Client: The target is a TetR family transcriptional regulator C-terminal domain-containing protein, possibly just one domain of it: MHTVMEKMDEEWKRIFTSLIEEGMARDEFHCADARAATWRITLFLDGLAVQMIARRGVPKKKKKEAAAWMREHAAAELGIDVESLGSRR

The starting design is a nanobody: QVQLQESGGGLVQPGGSLRLSCAASGSTFGFDTMGWYRQAPGKQRELVAAIHILGLTKYADSVKGRFTISRDNAKNTVYLQMNSLKPEDTAVYYCTAREQGSSPTYWGQGTQVTVSS

Co-folded model of the target and the binder:
Amino acid sequence: MHTVMEKMDEEWKRIFTSLIEEGMARDEFHCADARAATWRITLFLDGLAVQMIARRGVPKKKKKEAAAWMREHAAAELGIDVESLGSRR
Amino acid sequence: QVQLQESGGGLVQPGGSLRLSCAASGSTFGFDTMGWYRQAPGKQRELVAAIHILGLTKYADSVKGRFTISRDNAKNTVYLQMNSLKPEDTAVYYCTAREQGSSPTYWGQGTQVTVSS
């Protein structure tokens, strides 16, 4: 049971870590540890989901603020301005 | 419960194009990552493309420049535009998504893509 879930969770973290490493190699991201940044970003997103999406009575305005916090947190972890965090495909 | 429904697979000639779609339903938290894996007969399942809710994308080297992943967060739908298809792209393509908050990964049933003359 744990083995299958652990493999998939590790794969997603590996994928996101590799995205950060690629950005670091292109001098687009500036962080000390891509794996640590992956963990902190993922934990922050999970916490926002539990605290802002699942909780009753959270206003739409606060949910919108949470989306902005998500982007600001990720930008800080990646050492970039939040405006630089975008959809380059 | 969460369900992923793929569509858009089929038979196409080399050099042709296909667009895969995957609609997700039943999620409480939405998905931080959505993506596509493929498996050819006798081969291991491999990542094709992934897209994070933050907009970051990852592609397998073998598909860079030919495939484009995108997502519509309002519809919980991920797309894979496949151009310049080659016989080696022949595989079952699986939609996958990681639900935010609880970390389960969900998989679609798969859709066959066959690239042949």

How does it sit?

Consultant: It lies across the target's helices. Numbering each chain sequentially, binder Thr33, Thr96, Arg98 and Thr105 surround target Trp12, and Arg98 forms salt bridges with target Asp9 and Asp46. CDR2 covers a largely hydrophobic patch including target Phe16, Phe29 and Ala74, while the framework meets target Met8, Glu11 and Ile15. All structures and outcomes here are predictions, with no measured affinities behind them.

Client: What does p.Ala97Asp/p.Gly101Tyr do to the binder?

Consultant: That mutant ranks far lower than the start. Binder Ala97 originally grazes target Trp12, and Gly101 makes a backbone hydrogen bond to target Asp46. The mutant cannot be placed reliably, so its contacts offer no explanation.

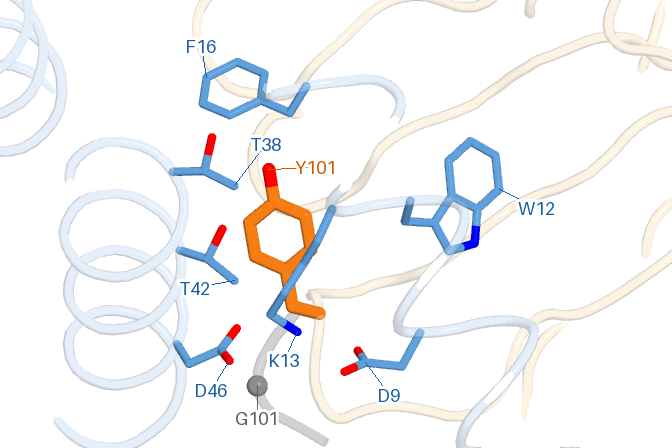
The p.Gly101Tyr mutation laid onto the earlier pose near target Trp12, Phe16 and Asp46, with the old residue gray, the new one orange and target residues blue. In every panel, a dashed line is a polar contact in that particular model; the description keeps to bonds found in a majority of the models.

Client: And p.Arg98Glu/p.Gln100Phe?

Consultant: It is expected to be a much weaker binder than the start. It replaces the arginine bridging target Asp9 and Asp46, and the glutamine against target Leu45 and Ala49. Charge repulsion is plausible, but there is no dependable pose to inspect.

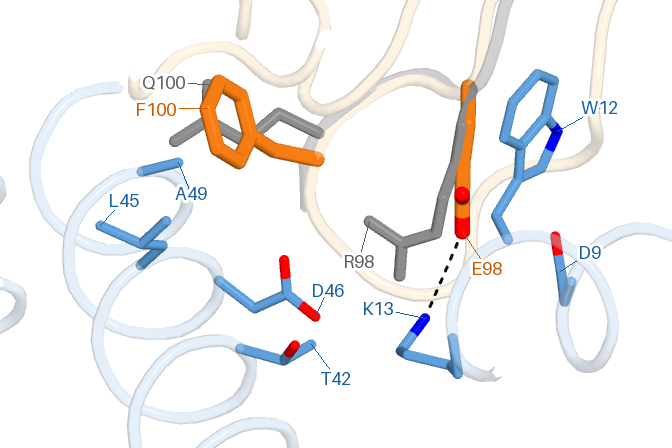
The p.Arg98Glu/p.Gln100Phe pair beside target Asp9, Leu45, Asp46 and Ala49.

Client: What about p.Arg98Glu alone?

Consultant: This also ranks far lower. Binder Glu98 still touches target Trp12 and pairs with target Lys13, but both original salt bridges vanish and its negative charge sits near target Asp9. An acid apparently suits this acidic spot poorly, even with a lysine to pair with.

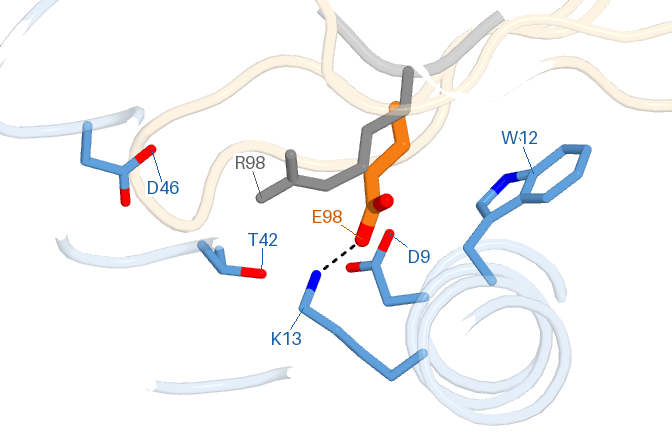
The p.Arg98Glu mutation among target Asp9, Trp12, Lys13 and Asp46.

Client: How does p.Leu54Met/p.Thr105Val fare?

Consultant: It ranks far below the start. Binder residue 54 trades target Met70 and Arg71 for Phe16. Valine lacks threonine's hydroxyl, and binder residue 105 loses its hydrogen bond to target Trp12, leaving that residue and Met8 for Asp9. Either mutation could be responsible.

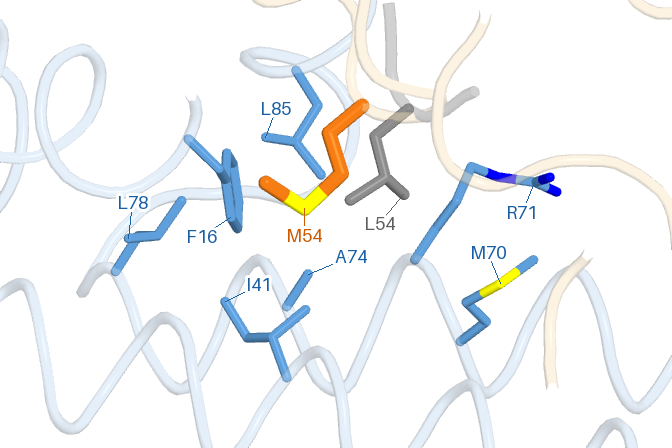
The p.Leu54Met mutation near target Phe16, Met70, Arg71 and Ala74.

Client: What happens with p.Thr33Met?

Consultant: It ranks higher and becomes the running best. In CDR1, Thr33 contacts only target Trp12, whereas methionine also reaches target Ile15. The longer, flexible side chain probably helps by covering more of this hydrophobic helix face.

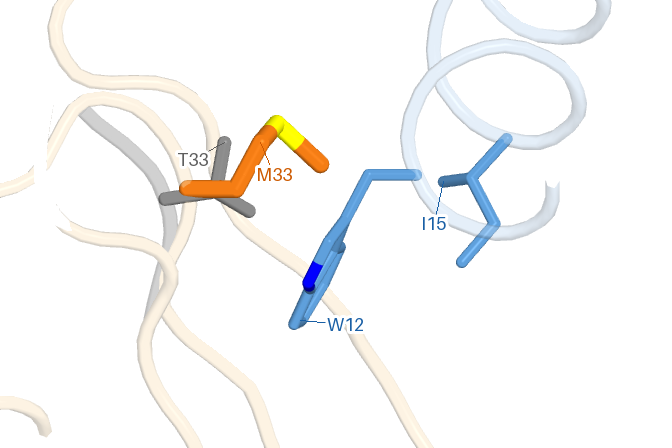
The p.Thr33Met mutation beside target Trp12 and Ile15.

Client: With Met33 in place, what of p.Arg98Leu/p.Gly101Phe?

Consultant: The ranking is about level, so neither is kept. Binder Leu98 stays against target Trp12 without the salt bridges. Binder Phe101 retains the backbone bond to target Asp46 and adds packing against Trp12, Lys13, Phe16 and Thr42. New packing may offset lost charge pairing, though the pose also shifts.

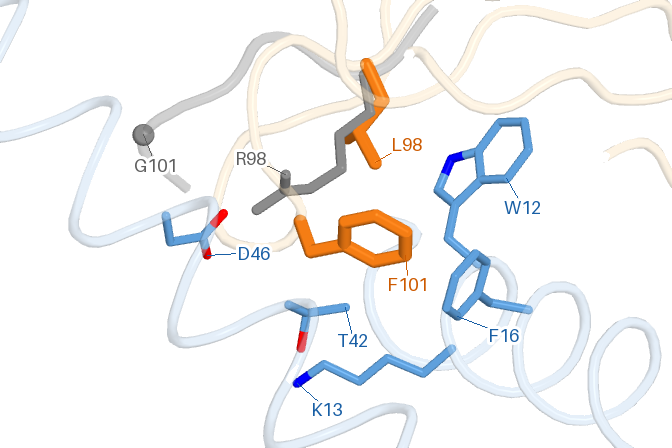
The p.Arg98Leu/p.Gly101Phe pair near target Trp12, Phe16 and Asp46, with the old binder laid onto the new pose.

Client: And p.Leu56Tyr/p.Thr105Ile?

Consultant: Predicted binding is about the same, and the running best stands. Binder Tyr56 leaves target Phe16 and Arg88 for Leu78, Leu85 and a hydrogen bond to the Gly86 backbone. Binder Ile105 keeps target Met8 and Trp12 without threonine's hydrogen bond, suggesting that bond is dispensable or compensated here.

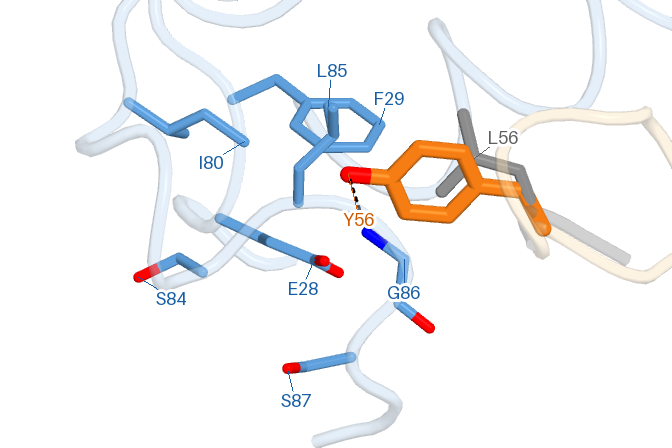
The p.Leu56Tyr mutation near target Phe29, Leu85 and Gly86.

Client: How about p.Leu56Ile/p.Thr96Ile?

Consultant: A much weaker binder is expected. Binder Ile56 keeps target Phe29 but exchanges Phe16 and Arg88 for Leu19, while binder residue 96 still meets target Trp12. The pose shifts, perhaps because one of the new shapes fits awkwardly.

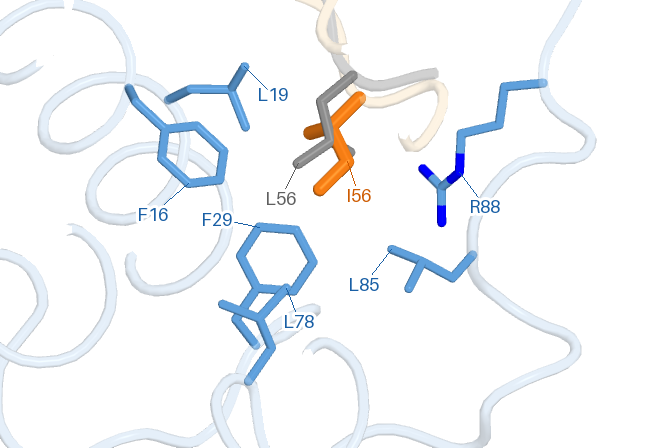
The p.Leu56Ile mutation among target Phe16, Leu19, Phe29 and Arg88.

Client: Where does p.Met33Ile/p.Thr57Ser land?

Consultant: It roughly ties with the running best and is not adopted. Binder Ile33 holds target Trp12 but loses Ile15, and binder residue 57 skims target Leu19 either way. That cautions against crediting methionine's advantage entirely to the Ile15 contact.

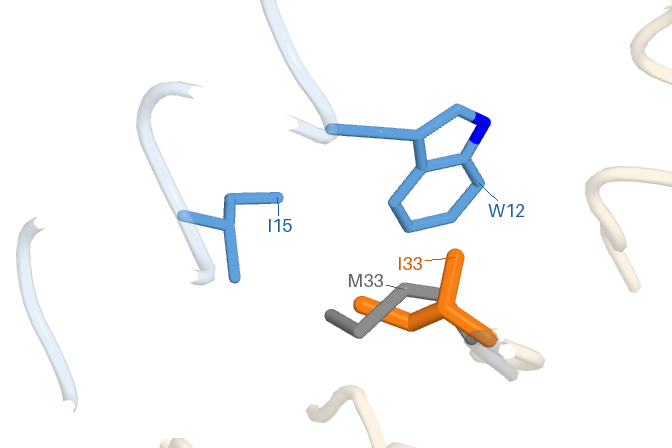
The p.Met33Ile mutation beside target Trp12 and Ile15.

Client: What comes of p.Leu56Pro/p.Ser102Leu?

Consultant: The rank hardly moves, and neither carries forward. Binder Pro56 gives up target Phe16, Phe29 and Arg88 for Leu19. In CDR3, Leu102 loses serine's hydrogen bond to target Asp46 and finds no lasting partner. The contacts do not explain why these losses are tolerated.

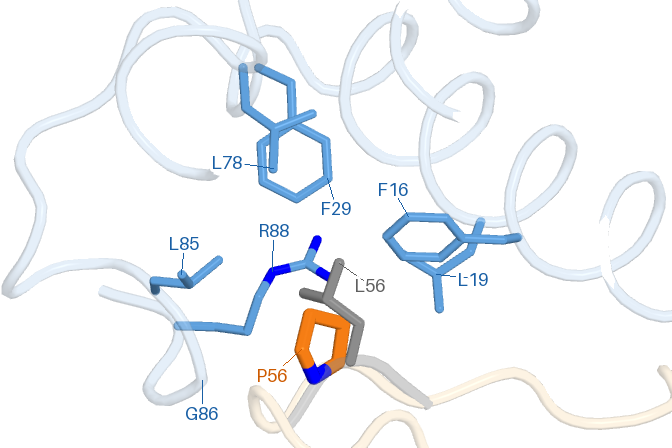
The p.Leu56Pro mutation near target Phe16, Leu19, Phe29 and Arg88.

Client: And p.Phe29Gly/p.Leu54Pro?

Consultant: This mutant ranks far lower. Binder residue 29 loses its packing against target Ala49, Val50 and Ala54. Binder Pro54 makes a backbone hydrogen bond to target Arg71 in place of leucine's packing against Met70, Arg71 and Ala74. Lost packing or altered loop flexibility could be the cause.

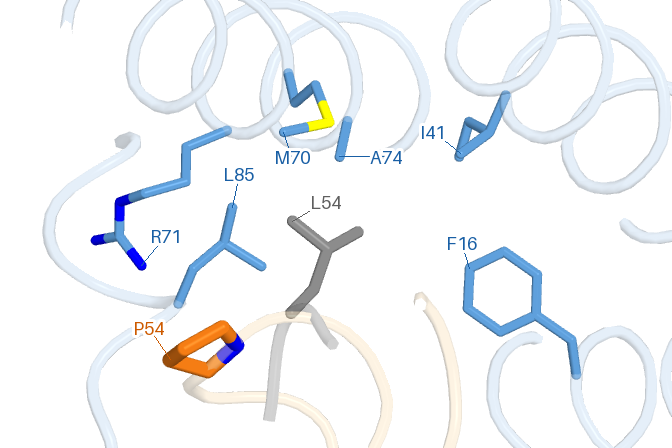
The p.Leu54Pro mutation beside target Met70, Arg71 and Ala74.

Client: How does p.His52Ile/p.Thr105Tyr compare?

Consultant: It is expected to bind much more weakly. Binder Ile52 adds target Trp12 and Leu19 to its Phe16 contact, and binder Tyr105 hydrogen-bonds to the backbone of target Met8 instead of to Trp12. Binder Phe29 and Leu54 lose some contacts, so accommodating the pair may disturb the fit elsewhere.

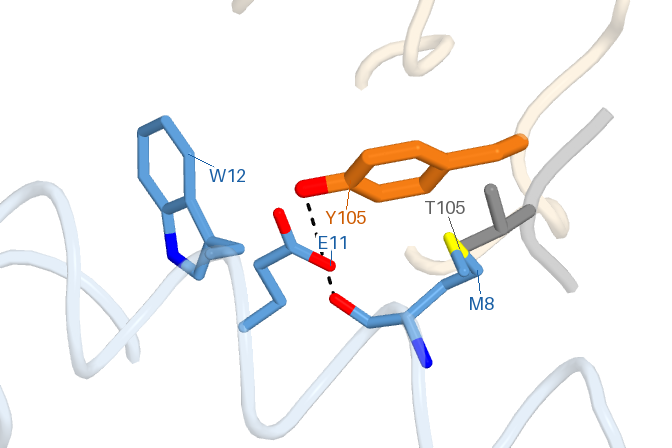
The p.Thr105Tyr mutation near target Met8, Glu11 and Trp12.

Client: What about p.Asp32Leu/p.Arg98Pro?

Consultant: It ranks far below the running best. Binder Leu32 removes a negative charge near target Asp46 and reaches Leu45, but binder Pro98 forfeits both salt bridges. Proline may also distort CDR3, masking any benefit from the leucine.

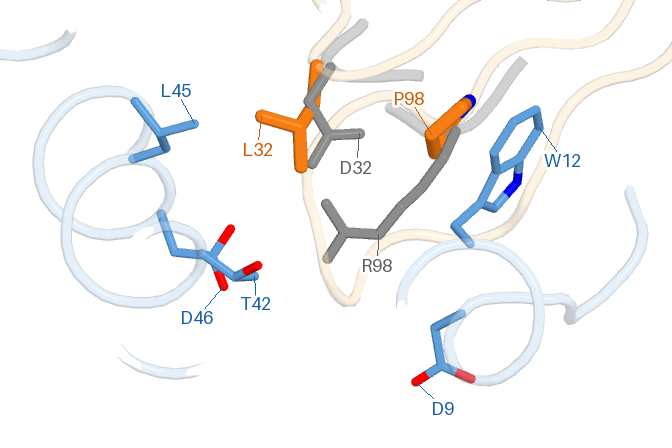
The p.Asp32Leu/p.Arg98Pro pair near target Asp9, Trp12, Leu45 and Asp46.

Client: And p.Met33Val/p.Lys58Tyr?

Consultant: Much weaker binding is predicted. Binder Tyr58 keeps only target Ile15, losing lysine's salt bridge to Glu22, hydrogen bond to Ser18 and packing against Leu19. Binder Val33 falls short of target Ile15, while binder Thr96 and Thr105 come away from target Trp12. Neither mutation can be singled out.

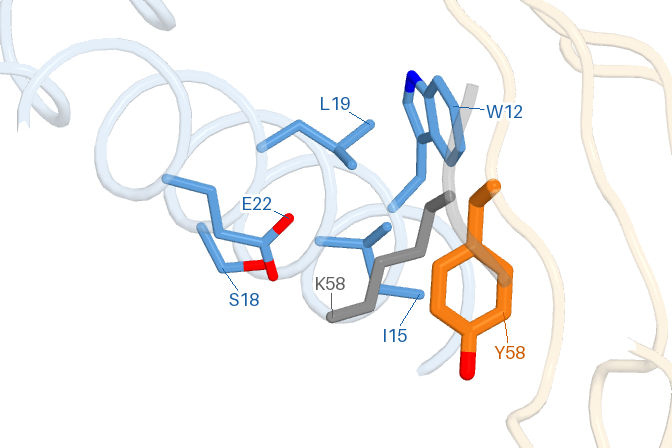
The p.Lys58Tyr mutation beside target Ile15, Ser18, Leu19 and Glu22.

Client: What does p.His52Asn/p.Arg98Glu give?

Consultant: It gives a far lower rank. No trustworthy pose shows what replaces binder His52's contact with target Phe16, or binder Arg98's salt bridges. The charge reversal is a likely contributor, since it is damaging alone in the starting design.

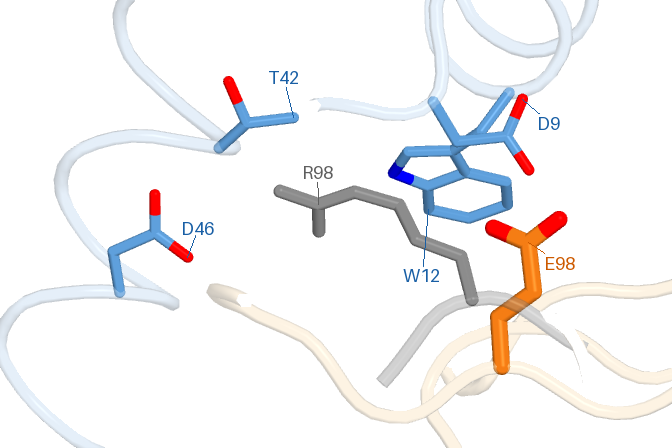
The p.Arg98Glu mutation near target Asp9, Trp12 and Asp46.

Client: How about p.His52Arg/p.Thr105Leu?

Consultant: This is expected to be a much weaker binder. Its placement is uncertain, so the new contacts are unknown. Arginine would bring a long, charged side chain to histidine's spot against target Phe16, and leucine cannot make threonine's hydrogen bond to target Trp12, but these are only possible causes.

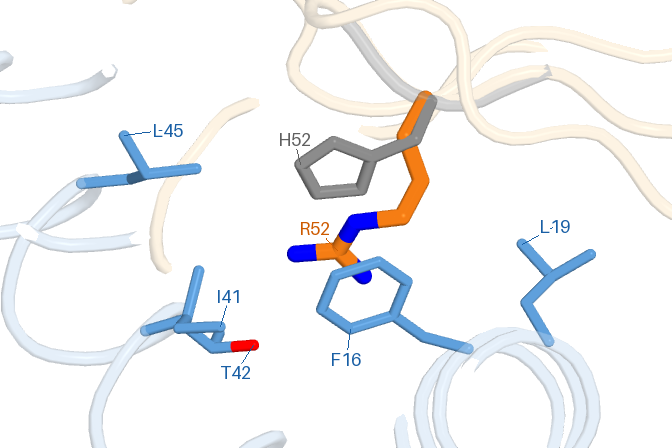
The p.His52Arg mutation laid onto the earlier pose near target Phe16, Leu19 and Ile41.

Client: Where does p.Leu54Ile/p.Gln100Met land?

Consultant: It ranks higher, and both mutations join Met33 in the running best. Binder Ile54 keeps target Ala74 and trades Met70 and Arg71 for Phe16 and Leu85. Binder residue 100 moves from target Ala49 to Leu45 and Met70. The two nonpolar side chains may share this hydrophobic surface better, though neither is tested alone.

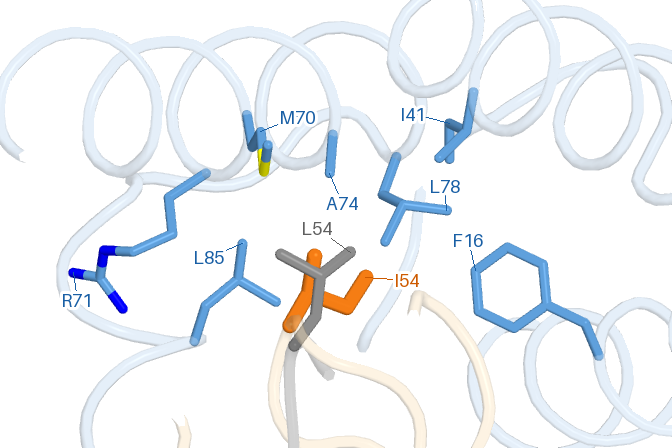
The p.Leu54Ile mutation among target Phe16, Met70, Ala74 and Leu85.

Client: What happens with p.Gly55Lys?

Consultant: The rank is essentially unchanged, so glycine stays. This CDR2 position only brushes the target's tail around Arg88 with either residue, which probably leaves the added charge little to do.

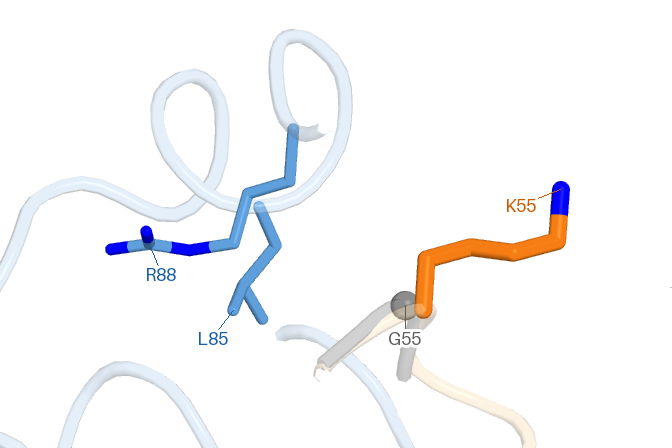
The p.Gly55Lys mutation near target Leu85 and Arg88.

Client: And p.Phe29Ala/p.Ser102Gly?

Consultant: It is expected to be a stronger binder and becomes the running best. Binder Phe29 rests against target Ala49, Met52 and Ile53, whereas alanine only skims that area. Binder Gly102 grazes target Asp46, where serine by now has no stable contact. Meanwhile binder Thr28 gains target Ala54, and binder Met100 gains target Ala49. Smaller residues may let the loops settle, but the contacts explain this only partly.

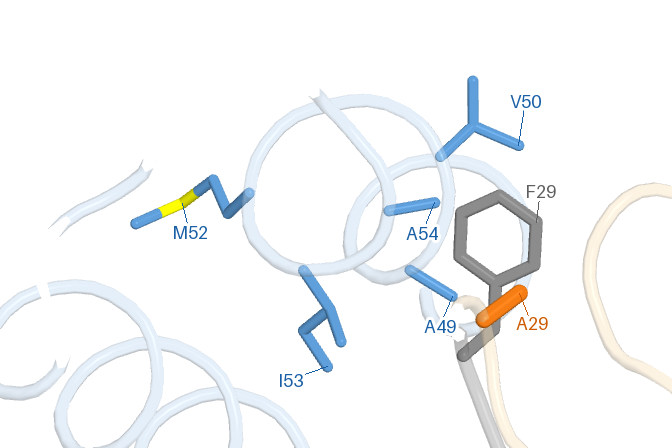
The p.Phe29Ala mutation beside target Ala49, Met52, Ile53 and Ala54.

Client: Which design is best overall?

Consultant: The one carrying p.Phe29Ala/p.Thr33Met/p.Leu54Ile/p.Gln100Met/p.Ser102Gly ranks far higher than the start and has a confidently predicted interface. Its sequence is: QVQLQESGGGLVQPGGSLRLSCAASGSTAGFDMMGWYRQAPGKQRELVAAIHIIGLTKYADSVKGRFTISRDNAKNTVYLQMNSLKPEDTAVYYCTAREMGGSPTYWGQGTQVTVSS

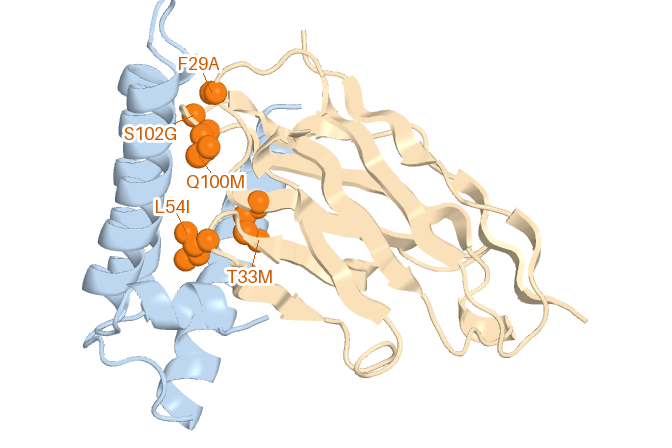
The whole final complex, with the target pale blue, the binder pale orange and side chains that differ from the start as orange spheres.

Client: So what does this target want from a binder?

Consultant: The predictions favor hydrophobic coverage supported by well-placed charges. Binder Met33, Thr96, Arg98 and Thr105 enclose target Trp12, while binder His52, Ile54 and Leu56 cover target Phe16. Binder Met100 spans target Leu45, Ala49 and Met70, and framework Tyr37, Leu47 and Trp107 hold the helix bearing target Met8, Glu11 and Ile15. Positive side chains at binder 98 and 58 meet target Asp46 and Glu22.

On the binder, methionine at 33 is the only gain isolated to one mutation. Ile54 with Met100, and small residues at 29 and 102, are favored as pairs. Position 55 tolerates lysine, and results at 56 are mixed.

The predictions argue most clearly against glutamate at binder 98, where losing arginine is tolerated only as leucine alongside Phe101. They also discourage proline at 54 or 98 and replacing His52 or Lys58, though those warnings rest on double mutants.